# Antibody Fv swaps against a molybdopterin synthase sulfur carrier subunit

The target is the molybdopterin synthase sulfur carrier subunit from the Bacteroidota/Chlorobiota group.

Target sequence: MMVTVRLPGSLRSFAGNKSECSMDGATVDEVLQNLTKQYAGLRFQLYAESGELRRFVNIFVNKDDIRGLHAGHTNVRTGDVISIIPSIAGG

Starting Fv, numbered sequentially along each chain: VH: EVQLVESGGGLVQPKGSLKLSCAASGFTFSNFYMNWVRQAPGKGLEWVARIERKSYSYVTYYADSVKDRFTISRDDSQSMLYLQMNNLKTEDTAMYYCVRGSFFYWGQGTSVTVSS VL: DIQMTQSPASLSASVGETVTITCRASGNEYIAPAWFQQKQGKSPQLLVYNVKTLADGVPSRFSGSGSGTQYSLKINSLQPEDFGSYYCQHDDSHSSTFGGGTKLEIK

This is the structural model for those sequences.
């Protein structure tokens, strides 16, 4: 599946200053793994040492937060938009 | 404390097989992806294989030099990582290291010698 | 796959000197290399990750830098315990590649 990954301003410098990237994958996890293969510098921005997504990183497929779906196993279809939205705790 | 203890190395003839083990303790093993890295005597480091955790369907990746000959696997209930090595060649002679995900923690290594 | 070309292959230096080891990536200028130290007979140990972040317990005389495809490890005021081998590493979500290594010897 070919999807669009939308990057927040704080992450764009790790991905060639792009606001969006086209990426292949069948699930959110697979897309993010392919993204961080192409842009290895994003890996520490998105994932903890364990390999889990950081608590402050929110992922949406179109308008839906994946935590309300199947989390990383959430299926994606060609034309879907995955949005990466960091939570800012004000500090 | 995080510990990784490799075992199963030894002397084996070319075209033989050997299975390496790594016993993990001091962390929740199932939460981490794992790697094998090797180092031939007097040579540099070479990444060999990776296995993801269950939430990534245990997907595996291999260096081209070992693809189709080596198989990485894990047993999360026993906190064990494995490397099955088949059709061994003399160039597989190395110290083999068990390495946790982000490479912060390495085992002491187990030595494999492939020689006739 | 990304190849890491590390130089020099060996380096002789005296205690107190400053040395620099370099690593060039074969492509994909959006990487975050790590650096490892290996003393003879020991397992490698992480020094620097994410280009320039020091691992816990690593002295501040070590520093990483670089961008694009060119990266460096610098050791200021070399100490006797710094002699050994150094490796750069590219690591992504699928695989890892190490540079060929630099053996740092006391002069």

All structures and effects on binding here are computational predictions, and none has been measured.

## Light-chain A32R

With light-chain A32R, the predicted complex seems much more loosely bound than the starting baseline. Ala32, in CDR-L1, only grazes target Gly41. The mutant cannot be placed reliably on the target, but a long, charged arginine may simply not fit so near the target's helix.

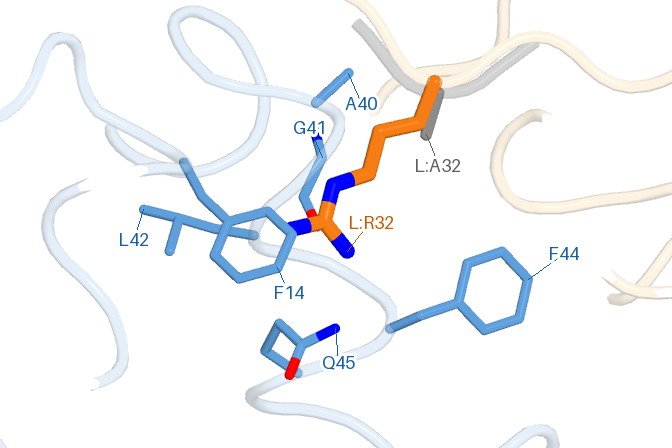
Light-chain A32R laid onto the earlier design's pose near target Ala40, Gly41 and Phe44, with the old side chain gray, the new one orange and target residues blue. Only one of the repeated predictions is pictured each time, with dashes for its possible hydrogen bonds; the description keeps to bonds found in a majority of the models.

## Heavy-chain Y56N + light-chain Y30A + D92Y

From what the model says, these swaps likely diminish binding sharply. Heavy-chain Tyr56 rests on target Asp29 and Gln33, light-chain Tyr30 lies against target Gly16 and Tyr39, and light-chain Asp92 forms a salt bridge with target Lys37. The mutant gives up two rings and a charge together and has no dependable pose, so blame cannot be divided.

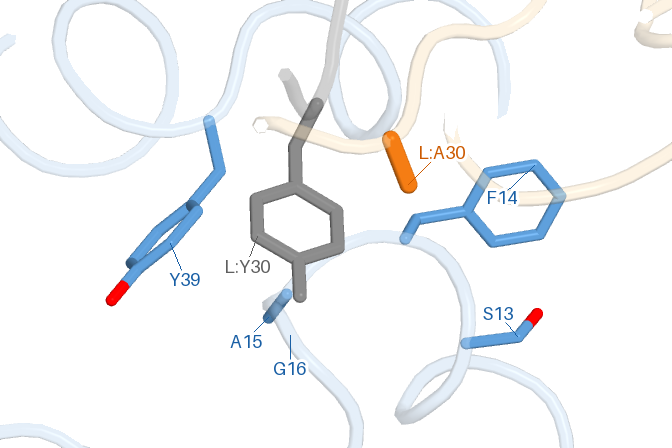
Light-chain Y30A beside target Phe14, Gly16 and Tyr39.

## Heavy-chain Y56K + light-chain D91L + S93E

Judged against the baseline, this mutant's predicted hold is far looser. Besides replacing heavy-chain Tyr56, it alters CDR-L3, where Asp91 pairs with target Arg43 and Ser93 hydrogen-bonds to target Thr36. Leucine cannot keep that salt bridge, a plausible cost, but the binding geometry is too uncertain to confirm it.

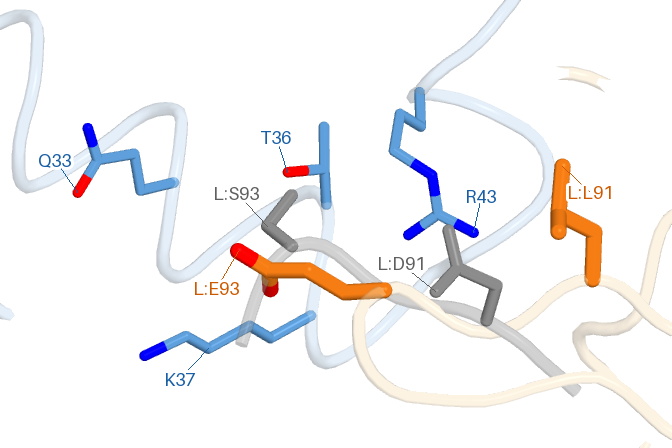
Light-chain D91L + S93E near target Gln33, Thr36, Lys37 and Arg43.

## Heavy-chain S55R + light-chain N28K

This mutant is predicted to bind more strongly than the baseline. In CDR-H2, Ser55 hardly reaches target Asp29, whereas arginine forms salt bridges with both Asp29 and Glu52 of the target. Light-chain position 28 moves its hydrogen bond from the backbone of target Gln38 to that of Lys37. Charge pairing is an attractive explanation, though neither swap is tested alone. Both enter the baseline.

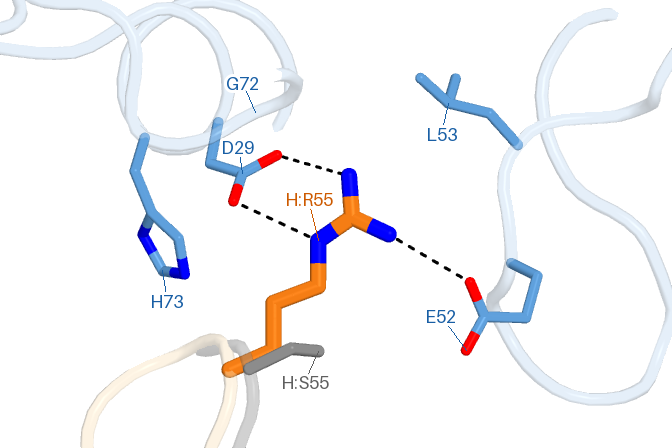
Heavy-chain S55R near target Asp29, Glu52 and His73.

## Heavy-chain S102K

When heavy-chain S102K is introduced, predicted binding declines steeply. Ser102, in CDR-H3, touches target Glu49 and hydrogen-bonds to its backbone. Lysine might seem a good partner for that acid, but target Arg43 is also nearby. Repulsion is one possibility, with no reliable pose to check it against.

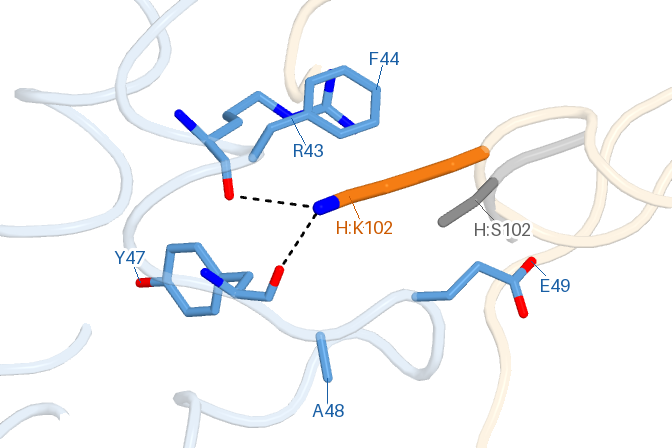
Heavy-chain S102K near target Arg43, Phe44 and Glu49.

## Light-chain S93E

Light-chain S93E seems to diminish predicted affinity greatly. Serine hydrogen-bonds to the backbone of target Gln33 and Lys37, while glutamate lies against those residues and bonds to target Thr36 instead. It makes no salt bridge. Light-chain Tyr30, Ala32 and His94 lose contacts as the heavy chain gains others, suggesting an unfavorable shift in how the Fv sits.

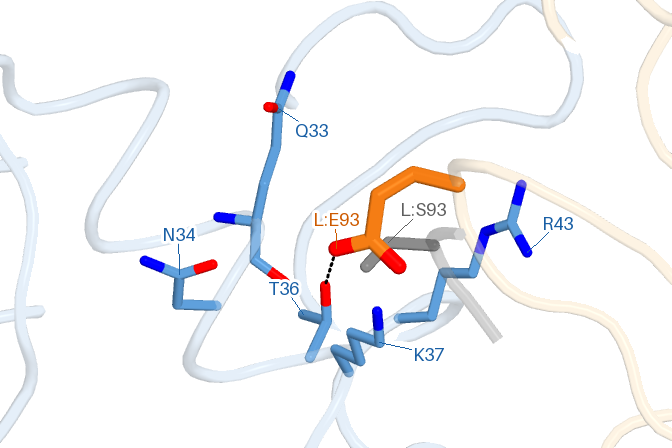
Light-chain S93E among target Gln33, Thr36, Lys37 and Arg43.

## Heavy-chain F32Y + S102G + light-chain S93R

With these swaps, the modelled complex seems far more loosely bound. Heavy-chain Phe32 rests on target Ser50 in the baseline, but the mutant's contacts cannot be trusted. Glycine removes the side chain facing target Glu49, and arginine brings positive charge near target Lys37 and Arg43. Either could hurt.

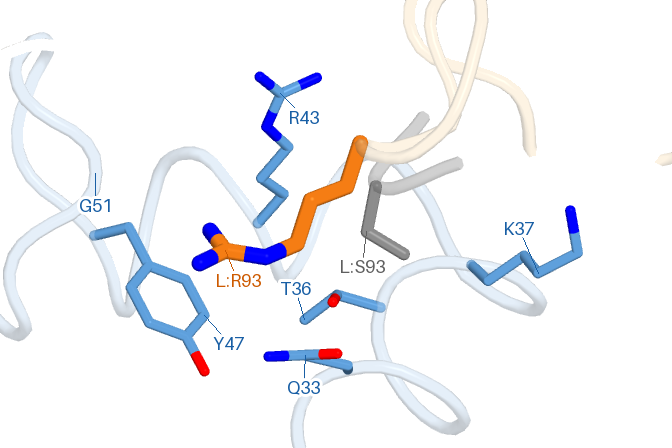
Light-chain S93R near target Thr36, Lys37 and Arg43.

## Light-chain Y30F

From what the model says, light-chain Y30F likely diminishes binding. The ring still meets target Gly16 and Tyr39, but contact with target Phe14 and a backbone-to-backbone hydrogen bond with target Gly41 disappear. Removing a hydroxyl cannot break a backbone bond directly, so the loop probably settles differently.

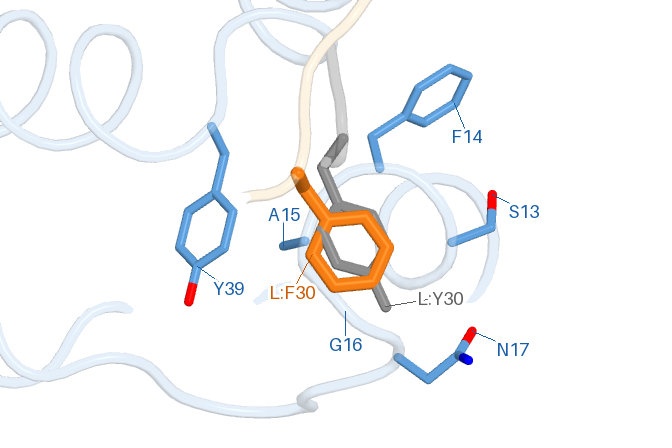
Light-chain Y30F beside target Phe14, Gly16 and Tyr39.

## Heavy-chain F32Y + Y33L + S102Y

Judged against the baseline, this mutant's predicted hold is firmer. Position 102 trades target Glu49 for packing against target Arg43 and Phe44, good partners for an aromatic ring. Tyr32 adds Glu49 to its Ser50 contact. Position 33, which by now only brushed Arg43, makes no lasting contact as leucine.

Nearby, heavy-chain Phe104 gains target Phe44, light-chain Asp91 adds a backbone hydrogen bond to target Arg43, and heavy-chain Arg50 no longer sits close to that like charge. The three swaps share the credit and join the baseline.

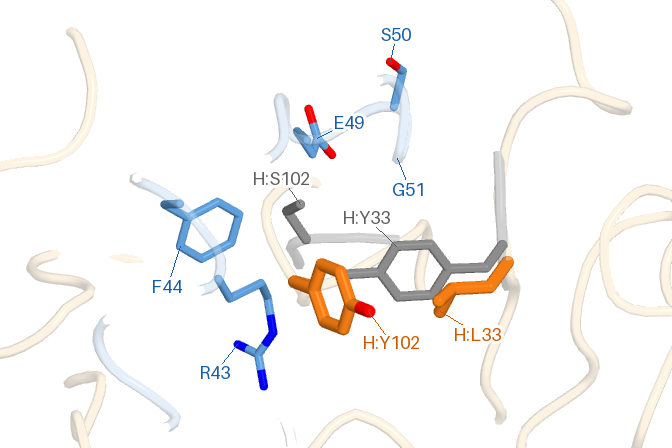
Heavy-chain Y33L + S102Y near target Arg43, Phe44 and Glu49.

## Heavy-chain R55T + light-chain Y49M + S93Y

This mutant is expected to bind much more weakly than the baseline. Thr55 loses the salt bridge to target Asp29, while framework Met49 keeps tyrosine's contact with target Phe44. Ser93, now hydrogen-bonded to target Arg43, gives way to a ring spanning target Thr36, Lys37 and Arg43. Light-chain Asp92 also loses its salt bridge to Lys37. The added packing apparently cannot repay the lost charge pairs.

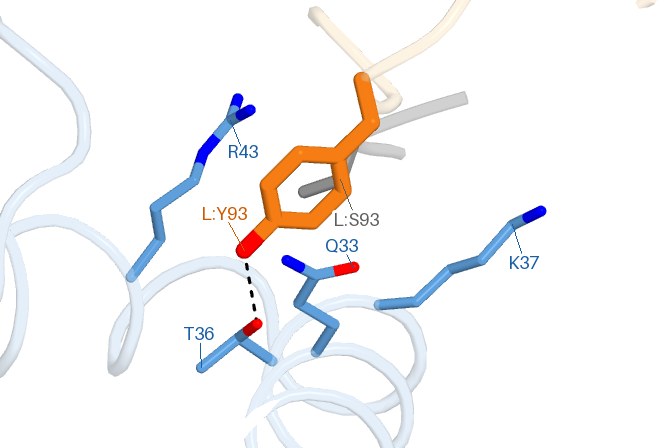
Light-chain S93Y among target Thr36, Lys37 and Arg43.

## Heavy-chain Y56K + light-chain S93E

When this pair is introduced, predicted binding holds about steady. Glu93 turns serine's hydrogen bond with target Arg43 into a salt bridge and also bonds to target Thr36. Lys56, however, only skims target Asp29 and Gln33, giving up tyrosine's packing and its hydrogen bond to Gln33. A gain and a loss may be cancelling, and the baseline stays.

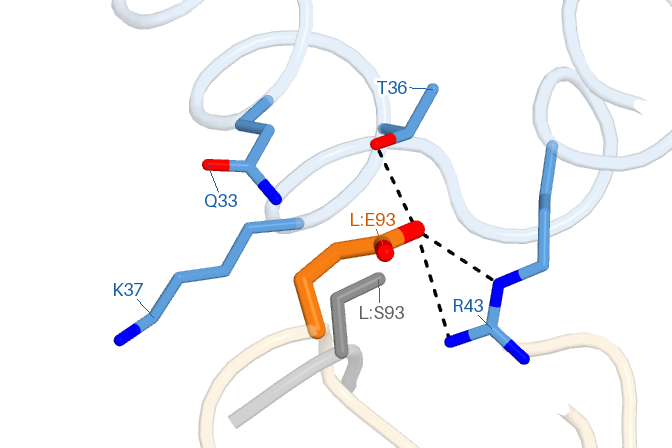
Light-chain S93E near target Thr36, Lys37 and Arg43.

## Heavy-chain N31S + light-chain Y30N + S93D

These swaps seem to diminish predicted affinity severely. Heavy-chain position 31 is marginal to the interface with either residue, and Asp93 gains a salt bridge to target Arg43 and a hydrogen bond to target Thr36. Asn30, though, loses tyrosine's packing on target Gly16 and Tyr39 and its backbone bond with target Ala40. That is the likeliest cause, given that even phenylalanine fares worse there.

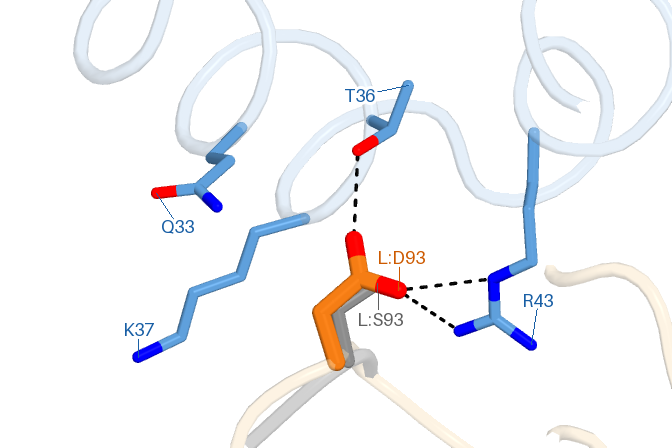
Light-chain S93D near target Thr36, Lys37 and Arg43.

## Light-chain S93E

With light-chain S93E alone on the current baseline, the predicted complex seems more tightly bound, and the swap is kept. Where serine offers one hydrogen bond to target Arg43, glutamate forms a salt bridge, bonds to target Thr36 and lies along target Gln33 and Lys37. Heavy-chain Glu52 also gains a hydrogen bond to Gln33.

The same swap fares badly before heavy-chain F32Y + Y33L + S102Y, when it makes no salt bridge, so those changes may have brought Arg43 within reach. Comparison with Y56K + S93E also indicates that Lys56 erases the benefit.

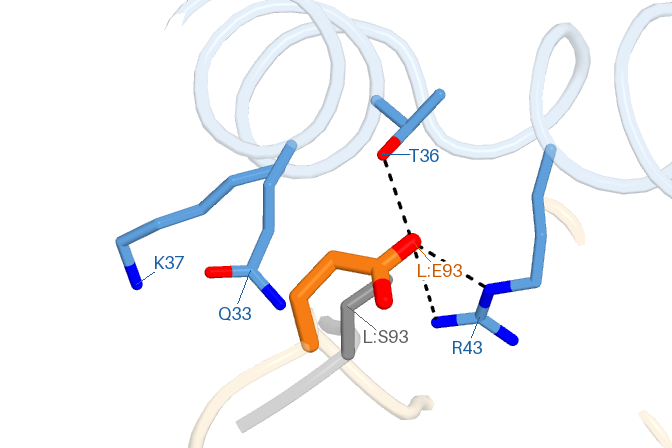
Light-chain S93E beside target Gln33, Thr36, Lys37 and Arg43.

## Light-chain D92Y

From what the model says, light-chain D92Y likely weakens binding. Aspartate's salt bridge with target Lys37 becomes a glancing touch, and light-chain His94 loses Lys37 too. New polar contacts elsewhere do not compensate, suggesting that this lysine is better served by an acid than a ring.

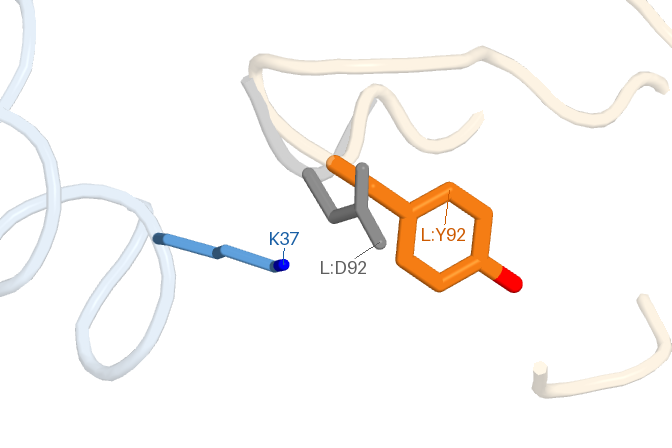
Light-chain D92Y beside target Lys37.

## Heavy-chain Y102L + light-chain I31T

Judged against the baseline, this mutant's predicted hold is much looser. Leu102 still meets target Arg43 and Phe44, and light-chain position 31 just grazes target Ala40 either way, so the direct contacts explain little. However, heavy-chain Arg50 again approaches target Arg43, and light-chain Asp91 and Glu93 lose some packing. The ring may help organize this region, though I31T could contribute.

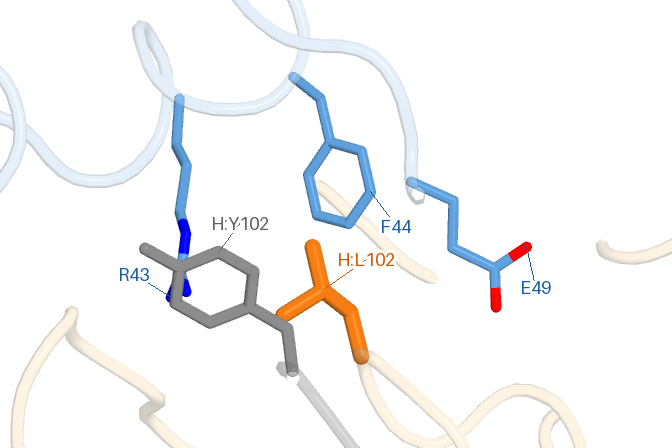
Heavy-chain Y102L near target Arg43, Phe44 and Glu49.

## The final design and what the target wants

The best design carries heavy-chain F32Y + Y33L + S55R + S102Y and light-chain N28K + S93E. It is predicted to bind far better than the start, with a confidently modelled interface.

Final sequence: VH: EVQLVESGGGLVQPKGSLKLSCAASGFTFSNYLMNWVRQAPGKGLEWVARIERKRYSYVTYYADSVKDRFTISRDDSQSMLYLQMNNLKTEDTAMYYCVRGYFFYWGQGTSVTVSS VL: DIQMTQSPASLSASVGETVTITCRASGKEYIAPAWFQQKQGKSPQLLVYNVKTLADGVPSRFSGSGSGTQYSLKINSLQPEDFGSYYCQHDDEHSSTFGGGTKLEIK

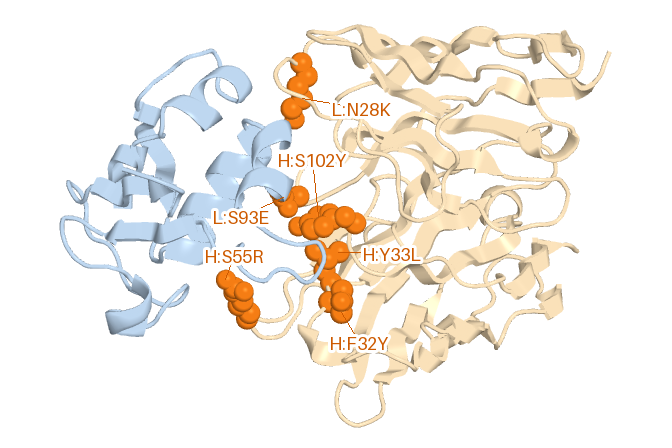
The final complex, with the target pale blue, the binder pale orange and side chains that differ from the start as orange spheres.

The predictions favor matched charges. Light-chain Asp91 and Glu93 meet target Arg43, and light-chain Asp92 meets target Lys37. Heavy-chain Arg55 and Arg100 pair with target Asp29 and Glu49, respectively. Glu93 helps only in the setting where it reaches Arg43.

They also favor aromatic packing: light-chain Tyr30 against target Gly16 and Tyr39, heavy-chain Tyr56 on target Asp29 and Gln33, and heavy-chain Tyr102 on target Arg43 and Phe44. Heavy-chain Phe104 and light-chain Tyr49 also cover Phe44, and heavy-chain Tyr32 covers target Glu49 and Ser50, though their separate contributions are untested.

The predictions argue against arginine at light-chain position 32, lysine at heavy-chain position 56 or 102, replacing light-chain Tyr30, and trading the acid at light-chain position 92 for a ring.